# Reviewing a minibinder for a YbaB/EbfC family protein

This site on an Actinomycetes YbaB/EbfC DNA-binding family protein asks a binder to cover nonpolar side chains spread over several helices while accommodating the charges around them. Acidic loops border the surface, and the target's first helix adds both positive and negative groups.

Target sequence: MVTLRDQRDRIESAKAELAARRATVTSADRMVSVTVDANNAVVGLKFNTSKYRDMHPEQLAHVLVDVLGRARAQMADAAVEVFGPLVDERTDLRAAMAGGGELDAAFAAIWDEAPSDAFGRRRS

The starting design is a helical minibinder of 89 residues: LRRLLRTLRRAQRAFQNSDLPEEVKRQAEGLYEQAIEIVEKAMRRAEELAEEGAPPEEIASALSMPDRVAIIVLLFQIRHLRREARAAQ

The two are predicted to dock like this:
């Protein structure tokens, strides 16, 4: 039995948990680690070895872009993990988030079944 | 953010004007109000940041990723509520 107050508390707890999450990804050669917060801001960058000294700048930049991208993807996974219990279909949640956080697109994907328009459902 | 708020309020009104049972409408009203509150708070944060001269990227982050996911979850819960109610009809 879930009341609106209980549901509101679950949402607020999930928001707080995700806001406290960090995602750290380490490069395949373990040279560098990147940490992002829930807003995908970089909050940590650590060189674990000195291998970067022998790298072409372009190669180093490519590795950094790659680990940053993977850290942001891991944060998206964390959002699905934290909020998943509150939805029936975790796949739908991940898909709605994949719109780059654009709520208009997520709203359109979710709410194409608006009451008056949803009767025909498969709007083309 | 203003466009998002208008969309939520329009969807809320459409849900209230539907032929769904009143208990379902009452439950959905609470979910919509929660989503609207999140957006309204983010709009206030954005306005405060703009008045302080914050950079555009900081203003753009006034609706945090956790807030965005929460809104998406609320919309899924509303969709679920509607689907359950129609299946019962």
């Amino acid at each position: 039995m879930v009341t609106l107050r209980d549901q509101r508390d679950r949402i607020e707890s999930a928001k707080a948990e995700l806001a406290a999450r960090r995602a750290t990804v380490t490069s395949a050669d373990r040279m560098v680690s990147v940490t992002v917060d829930a807003n995908n801001a970089v909050v940590g960058l650590k060189f674990n070895t000195s291998k970067y000294r022998d790298m072409h700048p372009e190669q180093l930049a490519h590795v950094l872009v790659d680990v940053l991208g993977r850290a942001r993807a891991q944060m998206a996974d964390a959002a699905v993990e934290v909020f998943g219990p509150l939805v029936d279909e975790r796949t739908d949640l991940r898909a709605a988030m994949a719109g780059g956080g654009e709520l208009d697109a997520a709203f359109a994907a979710i709410w194409d079944e608006a009451p008056s328009d949803a009767f025909g459902r498969r709007r083309s | 953010l203003r466009r998002l708020l208008r969309t939520l309020r329009r969807a809320q009104r459409a849900f209230q004007n539907s032929d769904l049972p009143e208990e379902v409408k009452r439950q959905a009203e609470g979910l919509y109000e929660q989503a609207i509150e999140i957006v309204e708070k983010a709009m206030r944060r954005a306005e405060e940041l703009a008045e302080e001269g914050a950079p555009p990227e900081e203003i753009a982050s006034a609706l945090s990723m956790p807030d965005r996911v929460a809104i998406i979850v609320l919309l899924f819960q509303i969709r679920h509520l509607r689907r359950e109610a129609r299946a019962a009809q």

All structures and binding effects here are computed, and none has been tested experimentally. Each candidate mutates the best design so far, and its mutations carry forward only if it improves on that design.

## M65A, L75K and H80N

Together these mutations are predicted to weaken binding. On binder helix 4, A65 keeps the backbone hydrogen bond to target N39 but gives up methionine's contacts with target L18, A38, M75 and A79. K75 trades target F107 for W111, while N80 preserves a hydrogen bond to target D88. The binder shifts and its first helix loses target L103 and F107, so poorer coverage of that nonpolar patch may contribute.

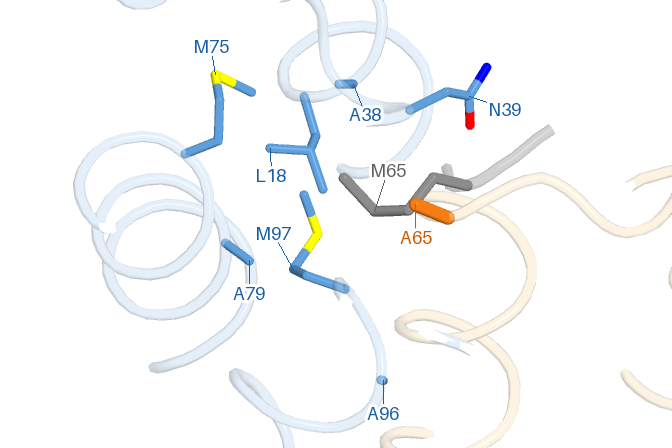
M65A near target L18, N39 and M97, with the old side chain gray, the new one orange and target residues blue. Dashes in these pictures mark polar contacts in a single prediction; only those that persist from model to model count as bonds in the text.

## R3H, A11V and L75Y

The predicted call on this set: no difference. Y75 retains leucine's contacts with target F107 and I110 and adds A106, suggesting room for a ring. On binder helix 1, V11 loses target W111 and H3 only grazes target D104. The starting design stays.

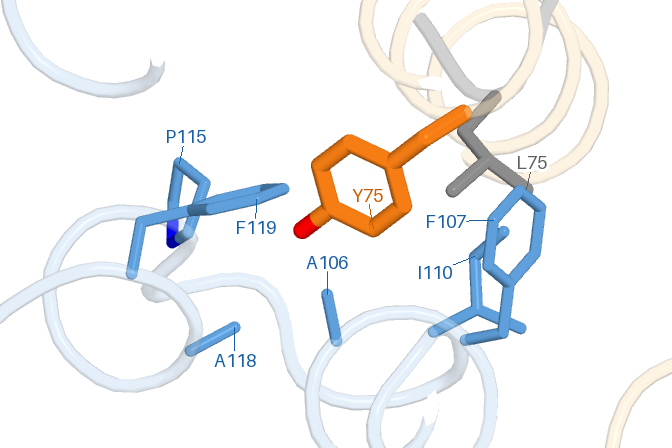
L75Y beside target A106, F107 and I110.

## S18V, L74F and L75T

My read on these three: probably a loss in modeled affinity. V18, in a binder loop, reaches target W111. F74 still meets target I11, and T75 still meets target F107 and I110. Small, polar threonine may cover that pair less well than leucine, though its effect is not isolated.

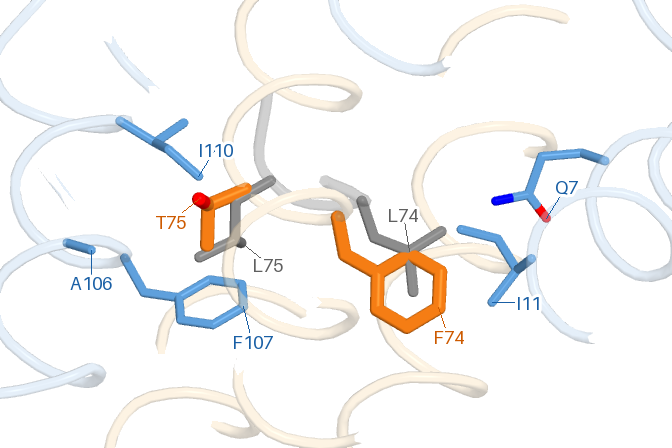
L75T and L74F with target I11, F107 and I110.

## I72W, F76M and R86T

This combination is expected to weaken binding. Binder F76 originally spans target V87, D92, L93, A96 and I110, whereas methionine keeps only I110. W72 takes over some of that surface but leaves target L103 and A106. Position 86 has no stable contact either way. The middle of helix 4 seems to fit better with its ring at 76.

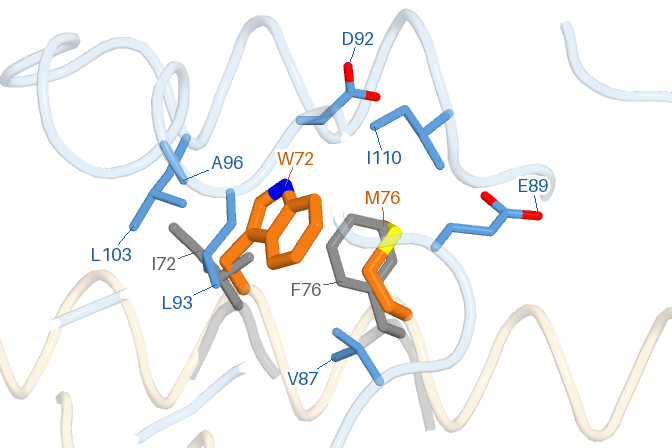
I72W and F76M among target D92, L93, A96 and I110.

## M65R

For M65R, the computed call is better. Arginine keeps the backbone hydrogen bond to target N39 and exchanges methionine's nonpolar contacts for a salt bridge with target E102. Pairing with this acidic loop plausibly explains the gain, which belongs to a single mutation. R65 carries forward.

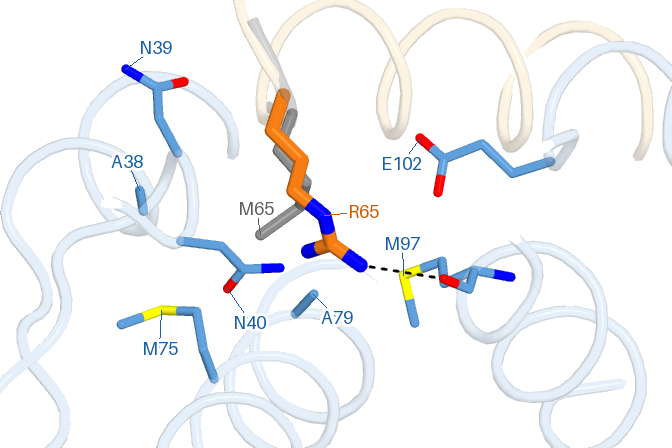
M65R with target A38, N39 and E102.

## A11H, Q34H and V69I

I read this set as a probable gain in predicted affinity. On binder helix 2, H34 keeps glutamine's contacts with target R8 and I11 and adds a hydrogen bond to E12. Binder H11 reaches target F107 as well as W111, while I69 sits against target F83 and M97 as valine does. Either histidine could help by extending an existing contact, but the credit cannot be divided. All three carry forward.

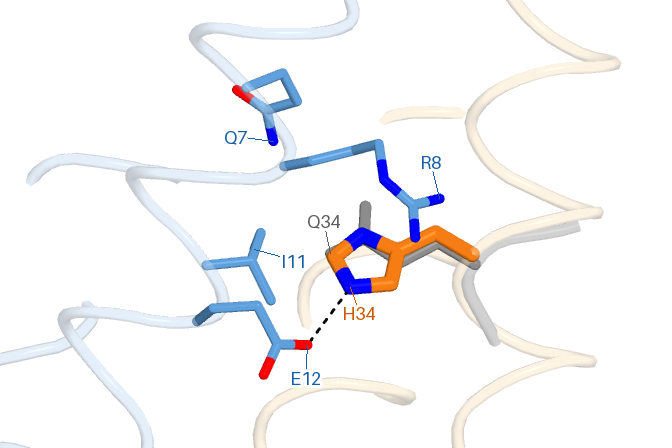
Q34H facing target R8, I11 and E12.

## L1M, A14R and Y32F

These mutations strengthen predicted binding. On binder helix 1, alanine 14 touches target F119, whereas arginine lies against target W111 and forms a salt bridge with E113. Its long chain and charged tip seem suited to an aromatic residue beside an acid. Binder F15 also gains target W111, while M1 makes no lasting contact and F32 only brushes target I110. All three mutations are kept.

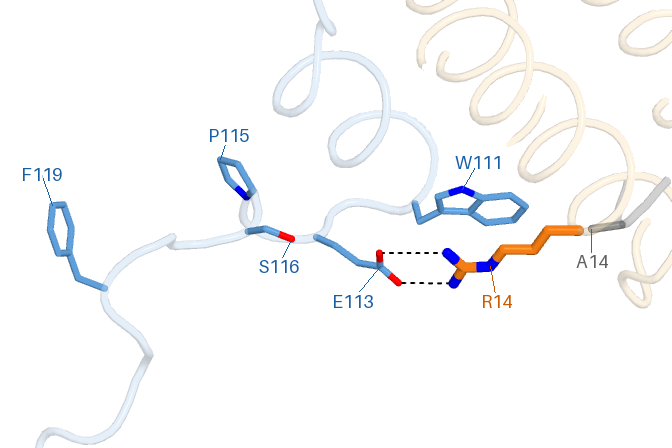
A14R near target W111, E113 and F119.

## H34Q, I38Y and H80L

The modeled verdict here: no difference. Q34 loses the hydrogen bond to target E12 but makes one to Q7. Y38 reaches further than isoleucine, bonding to target E12 and resting against I11 and K15, which may compensate. L80 settles against target D88. None is retained.

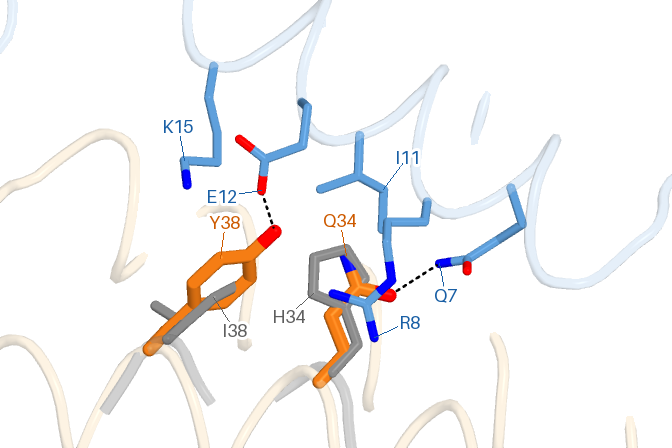
H34Q and I38Y along target Q7, E12 and K15.

## R83W

My read on R83W: probably no real change in computed affinity. Tryptophan replaces the salt bridge to target D112 with a hydrogen bond to its backbone and lies along target E113, A114 and P115. Meanwhile binder R14 loses its salt bridge, and F76 loses target D92 and L93. The gains and losses may cancel, and R83 stays.

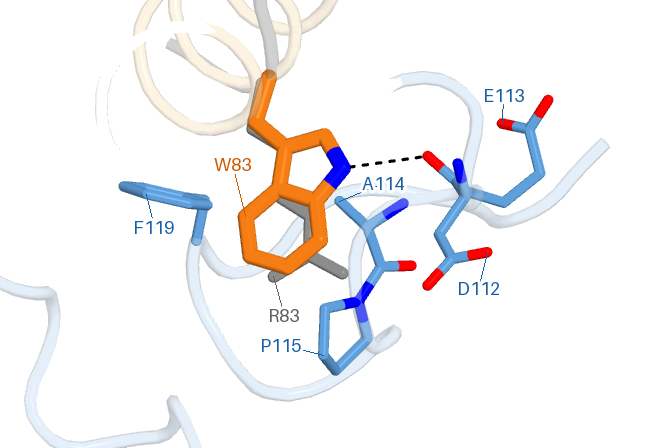
R83W beside target D112, E113, A114 and P115.

## I69L, A70W and Q77F

This trio is predicted to weaken binding severely. Binder A70 fits against target K15 and F83. Tryptophan instead lies across target I11, E12 and K15, and binder H34 loses its hold on the first two, suggesting crowding. F77 cannot make glutamine's hydrogen bonds to target Q7 and the L86 backbone. L69 keeps the same partners as isoleucine, making it the least likely cause.

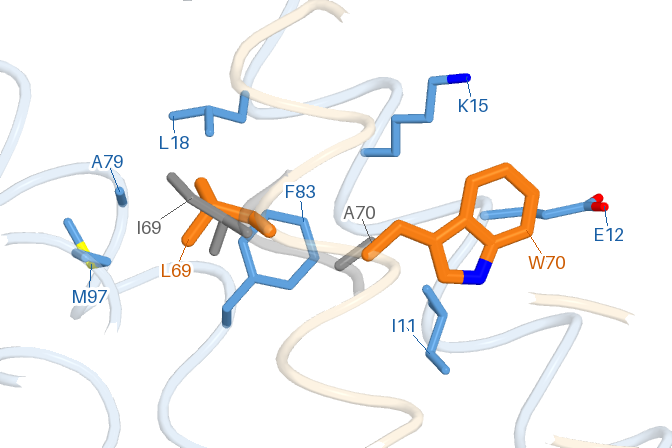
I69L and A70W among target I11, E12, K15, F83 and M97.

## I38E, R68Y and R82M

The prediction for this set: far worse. Y68 touches target M97 but gives up arginine's hydrogen bond to the target G100 backbone. M82 stays near target I110 and W111 without the backbone hydrogen bond to I110 or the salt bridge to D112. E38 finds no stable partner. The binder shifts, possibly because the arginines help position the two ends of helix 4.

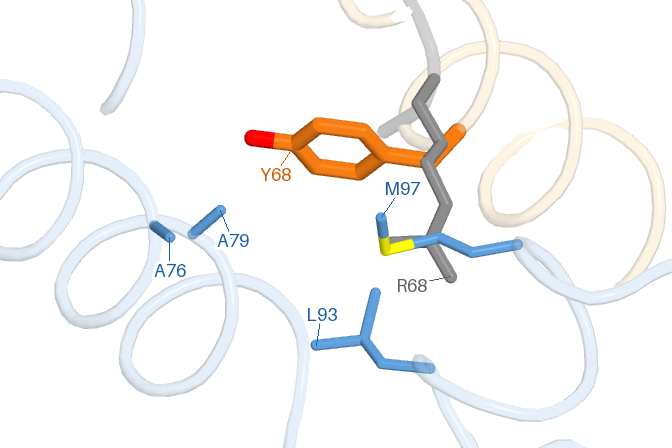
R68Y near target L93 and M97, with the old binder laid onto the new pose.

## R14Y, I72F and R82F

These three probably cost affinity, going by the model. Y14 and F82 give up salt bridges to target E113 and D112, respectively, and both lose target W111. F72 keeps isoleucine's partners and adds target A106. Neutral rings appear to be poor substitutes for the arginines beside this acidic stretch, although bulk at 72 may also matter.

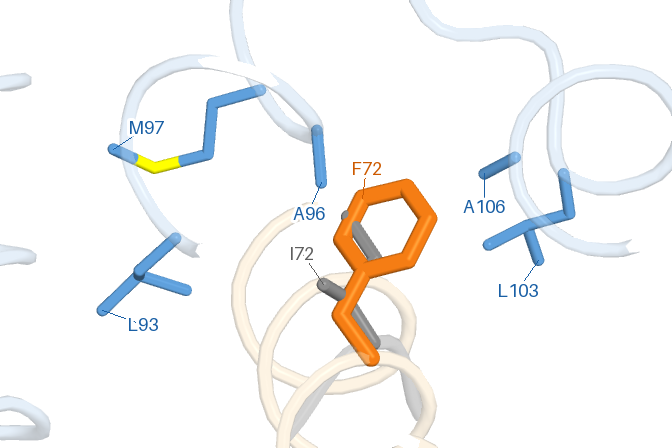
I72F against target A96, L103 and A106.

## P66F, L75M and R83K

Modeled binding weakens with these mutations. F66 retains proline's contacts with target L18, A19 and A38, and M75 retains leucine's partners. K83 loses the salt bridge to target D112, but R83W gives that up without a net penalty. The contacts do not clearly explain this result.

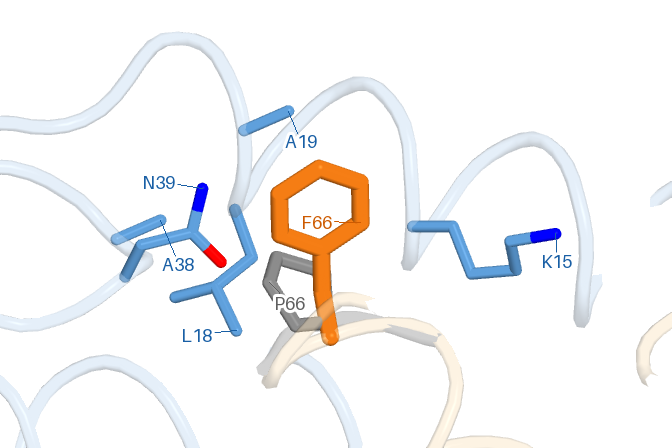
P66F beside target L18, A19 and A38.

## R3H, R65M and R68V

The computed call: no difference. H3 loses salt bridges to target E102 and D104, and V68 loses the hydrogen bond to target G100, so neither arginine seems essential. M65 preserves the backbone bond to target N39. In the best design so far, R65 no longer pairs with target E102, which may explain why reverting it is tolerated.

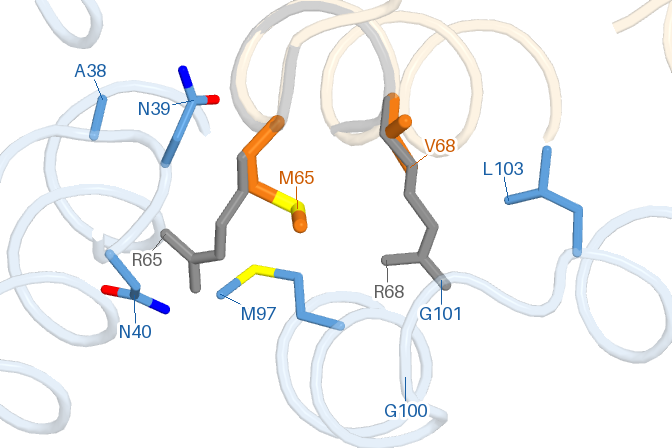
R65M and R68V near target N39, G100 and L103.

## R3H, L8A and H80L

I read this candidate as probably unchanged in predicted affinity. H3 again gives up its salt bridges, binder A8 still reaches target F107 despite its smaller size, and L80 contacts target D88 more fully than histidine does. These positions appear to allow some latitude.

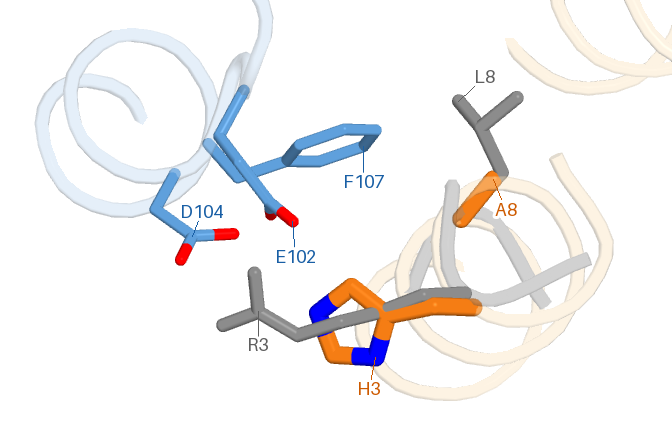
R3H and L8A with target E102, D104 and F107.

## L8Y, P66Y and R68W

These aromatic mutations are expected to weaken binding. Y8 keeps target F107, but Y66 loses target L18, and W68 exchanges the bond to target G100 for contacts with M97 and L103. Since V68 loses that bond in a neutral candidate, ring bulk near the start of helix 4, or the loss of proline's rigidity, is a likelier explanation.

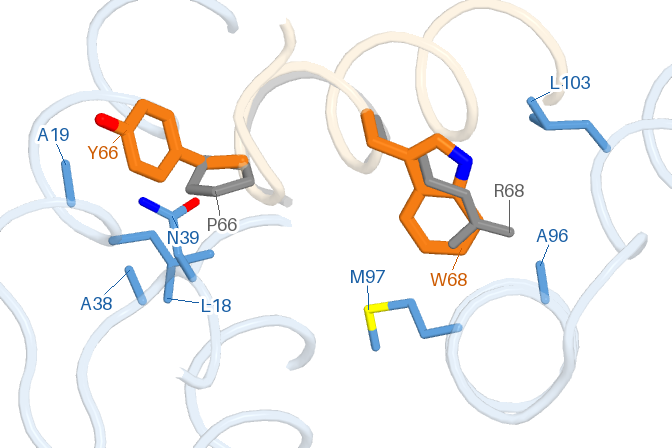
P66Y and R68W among target L18, A19, A38, M97 and L103.

## L8I, Q77N and R82K

The predicted verdict on this trio: no difference. Binder I8 still meets target F107. The shorter N77 loses target Q7 but keeps the hydrogen bond to the L86 backbone, and K82 preserves the salt bridge to target D112. Conserving each side chain's chemical character seems sufficient here.

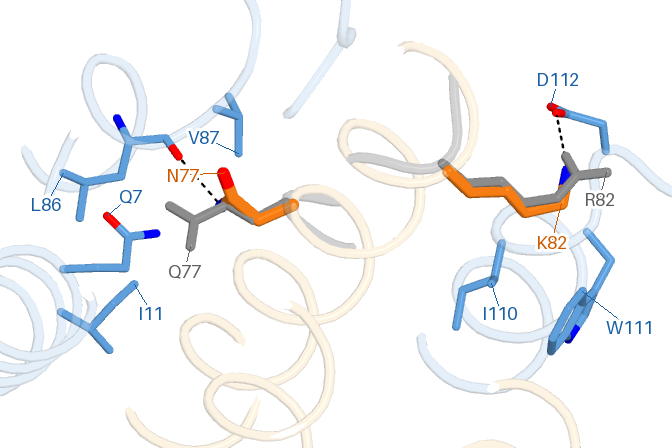
R82K and Q77N with target Q7, L86 and D112.

## R3H, T7R and H34Q

My read on these mutations: probably no real difference in modeled affinity. Binder R7 keeps threonine's contact with target F107, pairs with D104 and bonds to the E102 backbone, perhaps replacing what H3 loses. Q34 retains target R8 but loses I11 and E12, suggesting that histidine is optional there. None carries forward.

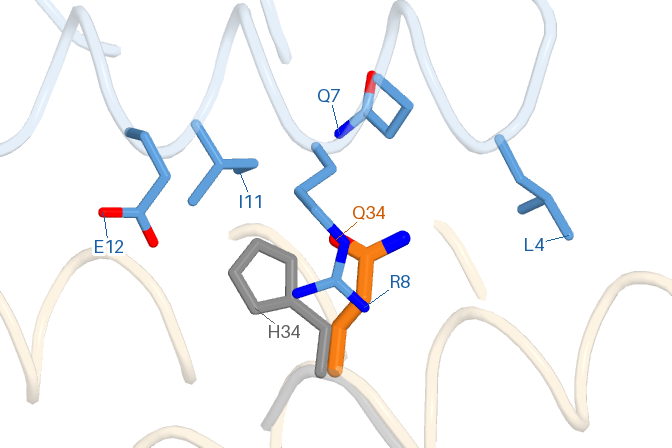
H34Q facing target R8, I11 and E12.

## The resulting design and what the target favors

The best design overall combines L1M, A11H, A14R, Y32F, Q34H, M65R and V69I. It is predicted to bind far better than the start, with a confidently modeled interface.

Final sequence: MRRLLRTLRRHQRRFQNSDLPEEVKRQAEGLFEHAIEIVEKAMRRAEELAEEGAPPEEIASALSRPDRIAIIVLLFQIRHLRREARAAQ

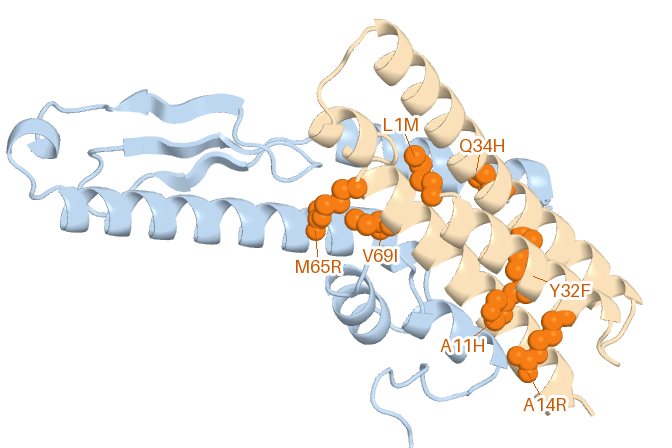
The final complex, with the target pale blue, the binder pale orange and side chains that differ from the start as orange spheres.

The predictions favor a nonpolar face on binder helix 4. I69, A70 and V73 cover target F83, I72 meets target A96 and L103, L75 covers target F107 and I110, and F76 spans target V87 and L93. Binder helix 1 adds coverage of target F107 and W111.

Around this core, they favor an amide at binder 77, a backbone hydrogen bond from 65 to target N39, and positive side chains at 14 and 82 facing target E113 and D112. Arginine at 65 gives the only isolated gain, though it later appears replaceable. Binder E37 and D67 pair with target R8 and K15 but are never varied.

Candidates with lower predicted affinity include those with rings at binder 66, 68, 70, 72 or 77, lysine or threonine at 75, or no charge at 82. These cautions all come from combined mutations, but together they favor keeping the compact core residues compact and the rim complementary in charge.